# Nanobody edits against an Aureispira FeoA-like protein

The target is the ferrous iron transporter FeoA-like domain-containing protein from Aureispira.

Target sequence: MVLTDLNVGEKAIIENFNNPQVELVMTDMGCPLGTTIELYHKTLSNGPISIKTASGNLLAIRSNEAKNLTIRKQ

Starting nanobody (binder), numbered sequentially along the chain: QVQLQESGGGLVQAGGSLRLSCAASGSTFGIIAMGWYRQAPGKEREFVAGILAYRYTYYADSVKGRFTISRDNAKNTVYLQMNSLKPEDTAVYYCAVELILDLSGGPFKEETMDYWGQGTQVTVSS

The two are predicted to dock like this:
């Protein structure tokens, strides 16, 4: 499944990044492959998604990027 | 809610140097990119230099080898060291940041920058 499939309050493990630059940024922000994230905020259709990292910090992601993040629901 | 404050602009002779600073304050966690853009009178605003995440640097071809971008993560401050300045570098320089991750089509697209500073004037005389 992809990050846009996750619902608010659900947790998931990051399985793949389809863009190497996104992987570099997400890794530097504390979200490398295999880490757990929580969906914090999601707007109706095509709005930005906010995730909470394992350290409790918030990261916002545009919907078109979030569709390229492969996750596994916990 | 990020506020950006540029500083370090001014008047300098051709061949001279200036160092611009941009300090970010407010809700600064999650800044994924910080960069500099410039706008000369009668021209469109253009990308100058940027730093993606905390270390990946990008430069416009017109400034490569002359300008160096760096970031102090502890201060949430980005610096632009401008050497070998030319009259054509005369512009208002704007700091901008991206918080909402979107790297489709490449980094530092102007439309993906979420917050902008007020700008600082750089004037290079011959």
């Amino acid at each position: 499944m992809v990050l846009t499939d996750l619902n608010v309050g659900e947790k998931a493990i990051i399985e793949n990044f389809n863009n190497p630059q996104v992987e570099l940024v997400m890794t530097d922000m504390g979200c490398p492959l295999g880490t757990t994230i929580e969906l914090y905020h999601k707007t109706l259709s095509n709005g930005p998604i906010s995730i909470k990292t394992a350290s409790g910090n918030l990261l916002a992601i545009r919907s078109n990027e979030a569709k390229n993040l492969t996750i596994r629901k916990q | 809610q990020v506020q950006l404050q540029e500083s370090g602009g001014g008047l300098v002779q051709a061949g001279g140097s200036l160092r611009l600073s941009c300090a970010a304050s407010g809700s600064t966690f999650g800044i994924i990119a910080m960069g500099w853009y410039r706008q000369a009178p009668g021209k469109e605003r253009e990308f100058v230099a940027g730093i993606l995440a905390y270390r990946y640097t990008y430069y416009a071809d017109s400034v490569k080898g002359r300008f160096t971008i760096s970031r102090d993560n502890a201060k949430n401050t980005v610096y632009l060291q401008m050497n070998s300045l030319k009259p054509e570098d005369t512009a208002v320089y704007y700091c901008a940041v991206e918080l909402i991750l979107d790297l489709s089509g490449g980094p530092f697209k102007e439309e993906t920058m979420d917050y902008w500073g007020q700008g600082t004037q750089v004037t290079v005389s011959s």

All structures and binding effects described here are computed, and none has been measured.

## CDR2 and CDR3 at the target surface

In round 1, the Y54K variant of the binder is predicted to engage the target more strongly than its parent, the starting design. Tyr54 in CDR2 rests against target Asp28 and Met29, whereas lysine only grazes Asp28. The contacts do not explain the gain, although a positive charge near the aspartate may help. Y54K is carried forward.

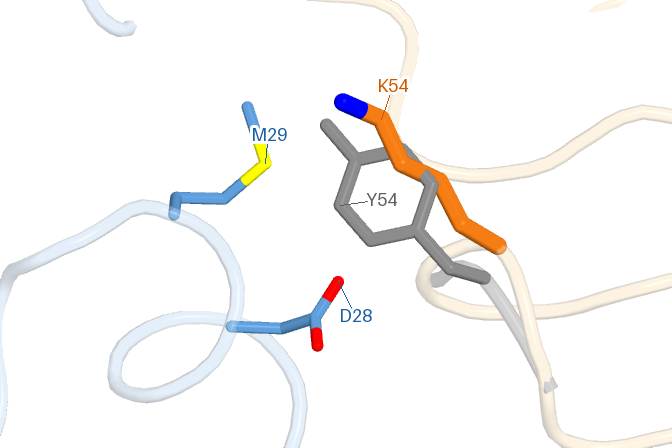
Y54K beside target Asp28 and Met29, with the old side chain in gray, the new one in orange and target residues in blue. In every panel, a dashed line is a polar contact in that particular model; some don't hold up in repeat predictions, and the text doesn't count them.

Round 2 introduces F29L/Y56Q/D102G, and modeling suggests that the binder loses much of its affinity. In the parent, Phe29 (CDR1) meets target Met29 and Asn57, and Tyr56 (CDR2) covers target Leu24. Binder Asp102 (CDR3) lies against target Arg62 and hydrogen-bonds to Asn64, despite the like charge of nearby Glu65. The variant cannot be placed reliably on the target, so its contacts are unknown and no single edit can be blamed.

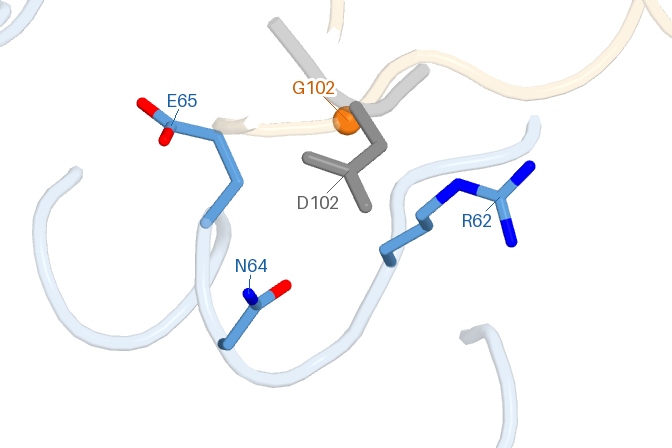
D102G, shown with target Arg62, Asn64 and Glu65.

Round 3 compares I100S/D102N/L103V, all in CDR3, with the parent: predicted binding is much weaker. Binder Ile100 spans target Pro48, Ala60, Ile61 and Arg62, but the small, polar serine reaches only Ala60 and Arg62. Binder Asn102 stays against Arg62 without the hydrogen bond to target Asn64, while Val103 keeps the leucine's contacts with target Gln21 and Val22. New hydrogen bonds to target Glu65 apparently fail to compensate. Lost nonpolar burial and lost bonding to Asn64 are both plausible causes.

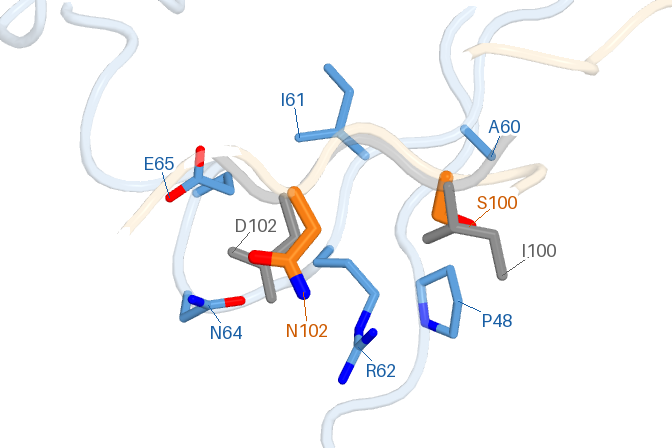
I100S and D102N, shown with target Pro48, Ala60, Ile61, Arg62, Asn64 and Glu65.

In round 4, what Y58A does to predicted binding is weaken it sharply. Tyr58 in CDR2 hydrogen-bonds to target Gln21, while alanine makes no lasting contact. Other contacts shift too, and binder Asp102 loses its bond to target Asn64. This lone edit shows that the tyrosine matters, perhaps because its ring supports the binding arrangement in addition to supplying a hydrogen bond.

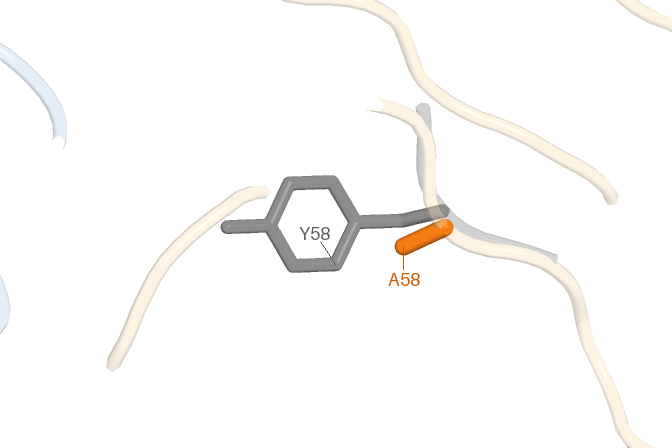
Y58A, with the old binder overlaid on the new pose and no target residue near enough to draw.

## CDR1 and the target strand

In round 5, the F29H variant is predicted to engage the target about as strongly as the parent. The binder's phenylalanine lies against target Met29 and Asn57, which the more polar histidine only brushes. This packing seems to contribute little, though a new backbone hydrogen bond from binder Leu103 to target Glu65 could mask a loss. The parent stays.

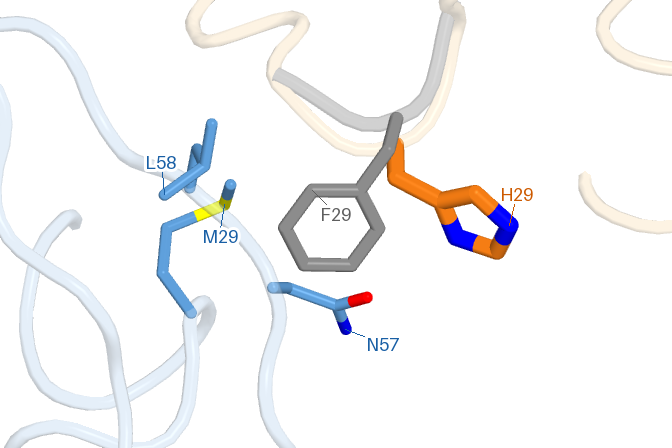
F29H, shown with target Met29, Asn57 and Leu58.

Round 6 makes F29I/G106S/D114Q, upon which the binder roughly retains its modeled affinity. Binder Ile29 moves to target Leu58, Leu59 and Ala60, and neighboring Gly30 forms a backbone-to-backbone hydrogen bond with Leu58. In CDR3, Ser106 gives up the glycine's faint contact with target Gln21, and Gln114 cannot keep the aspartate's salt bridge to target Arg62. The bond from binder Tyr58 to Gln21 also disappears. Gains along the strand may offset these losses, and the edits are not kept.

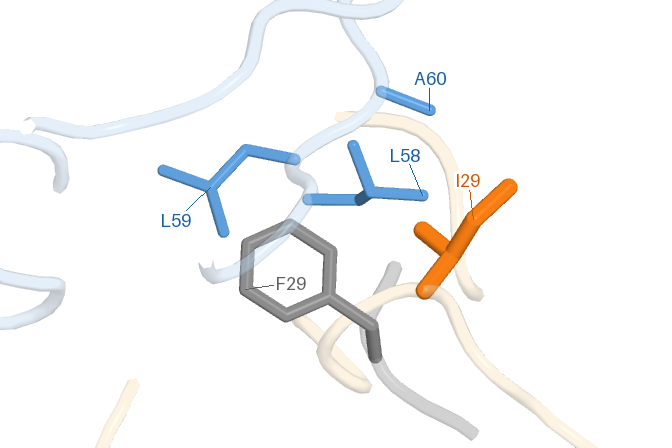
F29I near target Leu58, Leu59 and Ala60, with the old binder overlaid on the new pose.

Round 7 sets G30I/E110R against the parent: binding is computed to be stronger. Binder Gly30 hardly reaches target Met29, but isoleucine nestles against Met29, Asn57, Leu58 and Leu59, with a backbone-to-backbone hydrogen bond to Leu58. Binder Phe29 leaves Asn57 and gains target Ser50, Leu58 and Leu59. CDR3 position 110 makes no persistent contact as either residue. Covering this largely nonpolar patch is the likelier explanation, although the charge reversal may contribute. Both edits enter the parent.

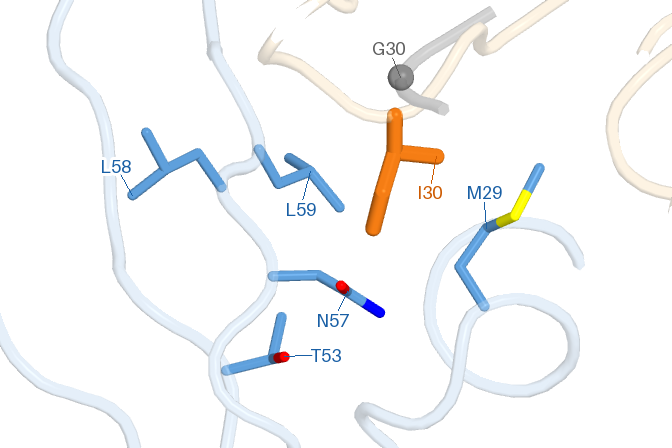
G30I, shown with target Met29, Thr53, Asn57, Leu58 and Leu59.

## CDR2 and its neighbors along the target helix

In round 8, what R55K does to predicted binding is leave it essentially as is. Arg55 in CDR2 forms a salt bridge with target Asp28. Lysine keeps the charge but only skims that residue, while binder Lys54 gains a hydrogen bond to the Asp28 backbone. This particular salt bridge therefore appears replaceable. The parent keeps its arginine.

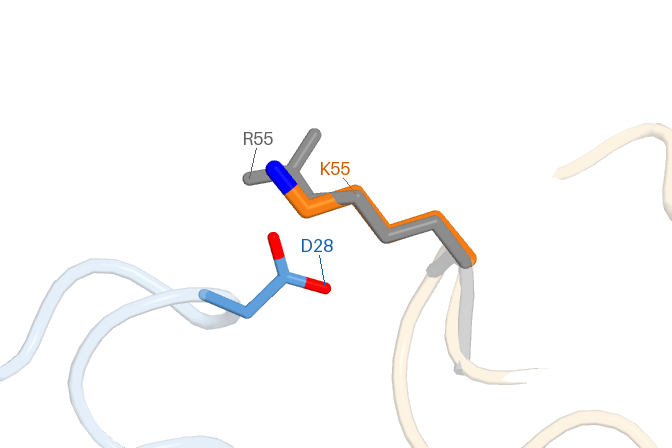
R55K, shown with target Asp28.

In round 9, the A53N/L99S variant is expected to engage the target less strongly than the parent. Ala53 in CDR2 fits against target Val25 and Asp28, whereas the larger, polar asparagine shifts to Asp28 and Met29. Binder Ile32 also loses Val25, and Ile30 loses target Leu59. CDR3 position 99 remains marginally in touch with target Ala60. A poorer fit against the helix is plausible, but L99S could also affect the loop's shape.

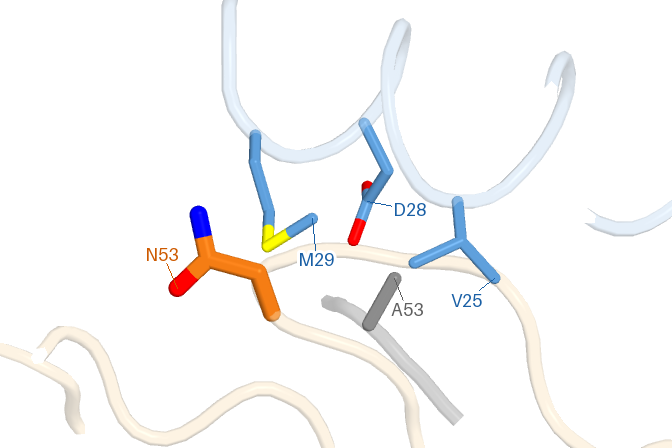
A53N, shown with target Val25, Asp28 and Met29.

Round 10 introduces I30Y/K54N, and the model indicates a large loss of affinity. Binder Tyr30 keeps target Met29 and the backbone bond to Leu58, but not the isoleucine's packing along Asn57 to Leu59. Binder Asn54 still touches target Asp28, yet lacks the lysine's backbone hydrogen bond to it and its contact with Met29. Binder Ile32, Leu52 and Ala53 all come away from target Val25. Either edit may have loosened this nonpolar packing.

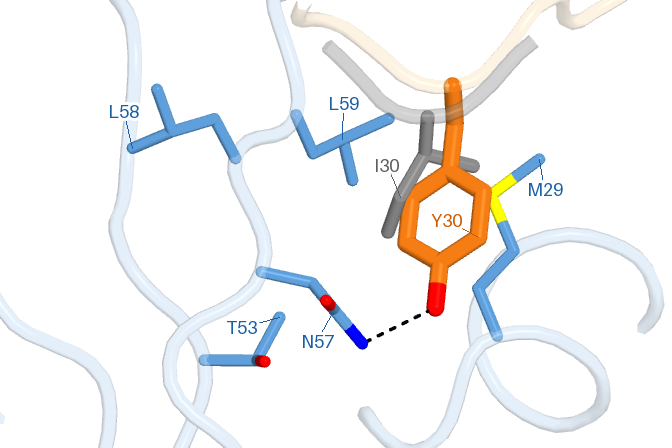
I30Y, shown with target Met29, Thr53, Asn57, Leu58 and Leu59.

Round 11 compares L52R/L103V with the parent: predicted binding is about equivalent. Arg52 in CDR2 touches target Val25 as leucine does, presumably through its aliphatic stem. Binder Val103 preserves contact with target Gln21 and Val22 and the backbone bond to Glu65. Binder Tyr58 loses its bond to Gln21, again without a net penalty. Neither edit is kept, but the result makes L103V a less likely cause of the decline in round 3.

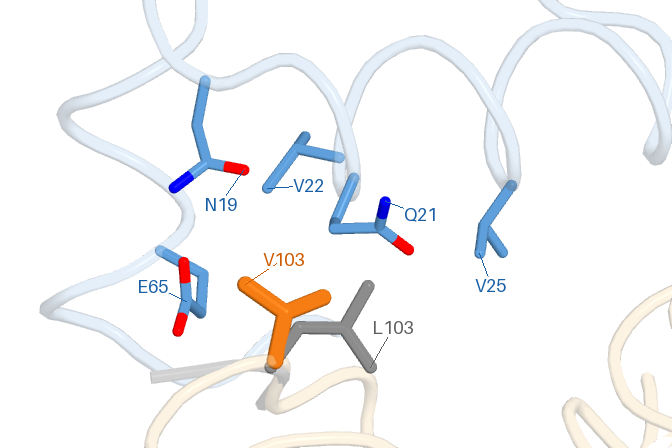
L103V, shown with target Asn19, Gln21, Val22, Val25 and Glu65.

In round 12, what K54N/L99R does to computed binding is weaken it greatly. Binder Asn54 touches target Val25 and Asp28, again without the lysine's Met29 contact or backbone bond. Binder Arg99, like leucine, scarcely meets target Ala60, and Ile30 loses packing against target Leu58 and Leu59. Sharing K54N with round 10 makes the short, polar asparagine a suspect, although it is not tested alone.

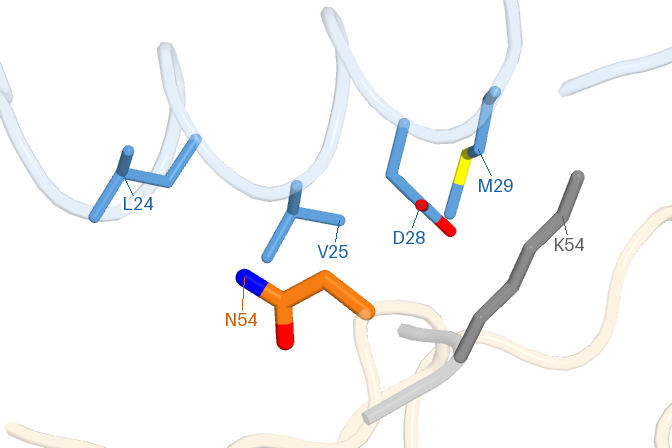
K54N, shown with target Leu24, Val25, Asp28 and Met29.

## CDR1 and CDR2 across the strand and helix

In round 13, the F29V/L52I/A53I variant is predicted to engage the target far less strongly than the parent. Binder Phe29 covers target Ser50, Leu58, Leu59 and Ala60, of which valine retains Leu58 and Ala60. Binder Ile52 stays on target Val25, while Ile53 trades target Asp28 for Met29. Binder Ile30 and Ile32 lose contacts with the strand and helix, respectively. Adjacent β-branched side chains may crowd CDR2, but this round cannot separate the edits.

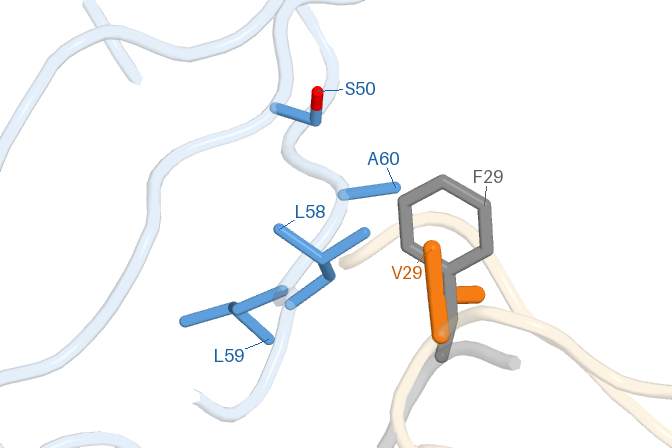
F29V, shown with target Ser50, Leu58, Leu59 and Ala60.

Round 14 makes F29V alone, and modeling suggests that affinity is retained. The binder's valine again keeps target Leu58 and Ala60 while giving up Ser50 and Leu59, so the aromatic ring seems dispensable. The loss in round 13 thus points to L52I, A53I or the combination of edits. The parent is unchanged.

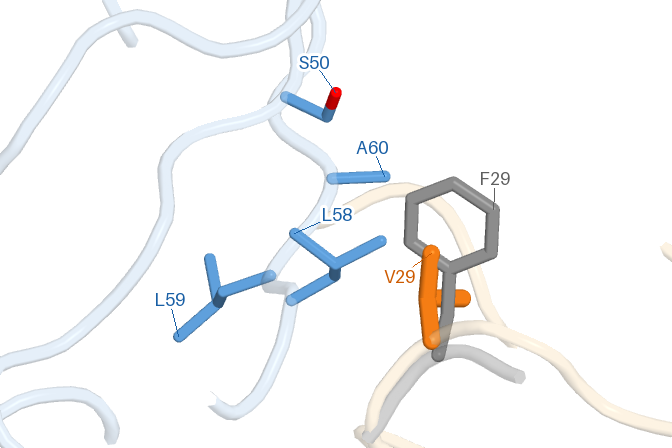
The single edit F29V, shown with target Ser50, Leu58, Leu59 and Ala60.

Round 15 sets F29K/I30F/S104G against the parent: predicted binding is weaker. Binder Lys29 makes only glancing contact with target Leu58 and Ala60. Binder Phe30 covers the same residues as isoleucine but lacks the backbone bond to Leu58. In CDR3, Gly104 retains the backbone bond to target Glu65 and loses the serine's hydrogen bond to Asn64. A charge beside the nonpolar strand or either missing bond could account for the decline.

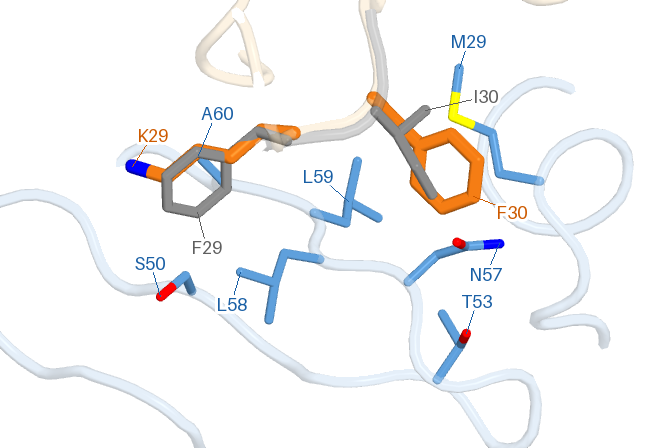
I30F and F29K, shown with target Met29, Ser50, Thr53, Asn57, Leu58, Leu59 and Ala60.

## CDR2 position 54 and the CDR3 loop

In round 16, what K54Y/E98Q/L99V does to predicted binding is strengthen it. The restored binder Tyr54 matches lysine in contacting target Asp28 and Met29 and in bonding to Asp28 through the backbone. CDR3 position 98 has no stable target contact before or after, and Val99 grazes target Ala60 as leucine does. The contacts do not account for the gain. Since lysine is favored in round 1, the altered CDR1 or the accompanying CDR3 edits may matter. All three edits are carried forward.

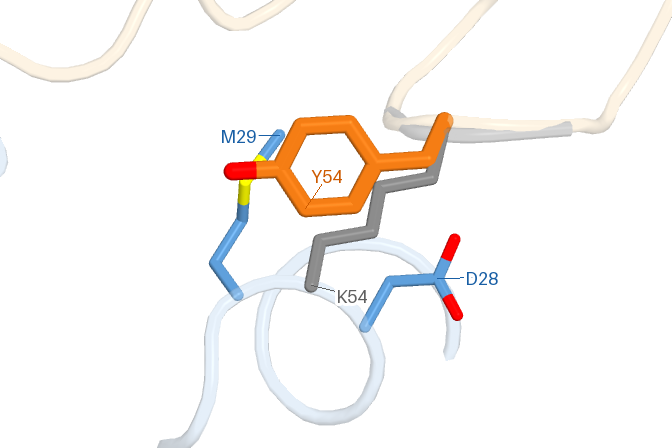
K54Y, shown with target Asp28 and Met29.

In round 17, the L101I variant is expected to engage the target about as strongly as the parent. This CDR3 side chain exchanges target Met26 for Val22 while remaining against Ile61. Its backbone-to-backbone hydrogen bonds with target Ala60 and Arg62 persist, which probably explains why either isomer suits the site. The parent keeps leucine.

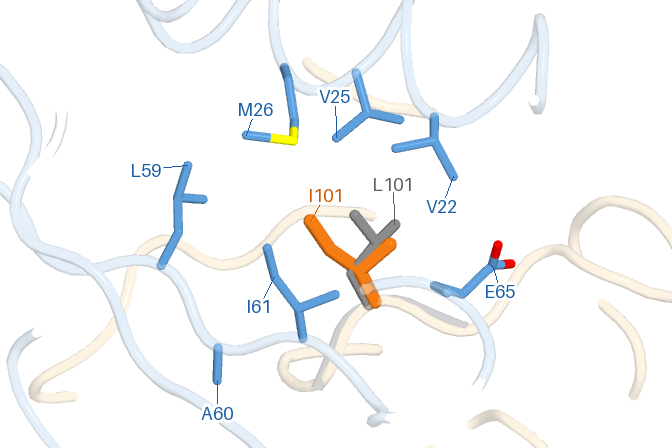
L101I, shown with target Val22, Val25, Met26, Leu59, Ala60, Ile61 and Glu65.

## The interface as a whole

The best design comes from round 16 and differs from the start by G30I/E98Q/L99V/E110R, position 54 having returned to tyrosine. It is predicted to bind far better than the start, with a confidently modeled interface.

Final binder sequence: QVQLQESGGGLVQAGGSLRLSCAASGSTFIIIAMGWYRQAPGKEREFVAGILAYRYTYYADSVKGRFTISRDNAKNTVYLQMNSLKPEDTAVYYCAVQVILDLSGGPFKRETMDYWGQGTQVTVSS

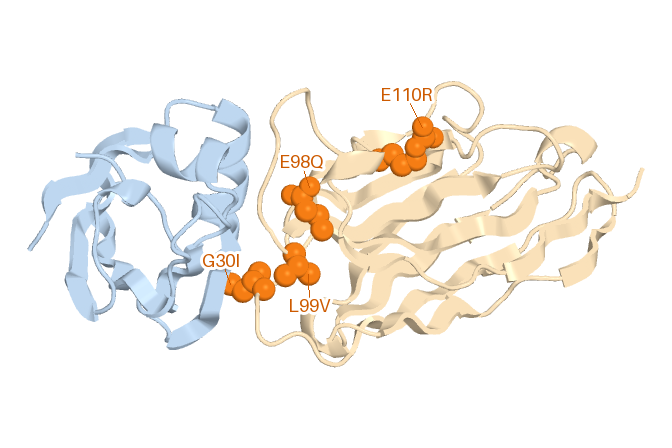
The final complex, with the target in pale blue, the binder in pale orange and side chains that differ from the start as orange spheres.

The predictions favor a binder that pairs its backbone with the target's Leu58 to Arg62 segment and covers the adjoining nonpolar surface. In the binder, this means isoleucine at 30 and 100 and leucine or isoleucine at 101, with leucine or valine at 103 against target Gln21 and Val22. Binder Asp102 and Ser104 supply hydrogen bonds to target Asn64, and Asp102 and Asp114 pair with target Arg62.

Along the target's Gln21 to Met29 stretch, the favored binder has a small residue at 53, tyrosine or lysine at 54, arginine or lysine at 55, and tyrosines at 56 and 58. Binder position 29 is comparatively forgiving, accepting histidine or valine.

The clearest change to avoid is trimming binder Tyr58 to alanine. Aromatics at binder position 30, larger residues at 53, asparagine at 54, serine at 100 and removal of Asp102 also accompany weaker predicted binding, though only in combination with other edits.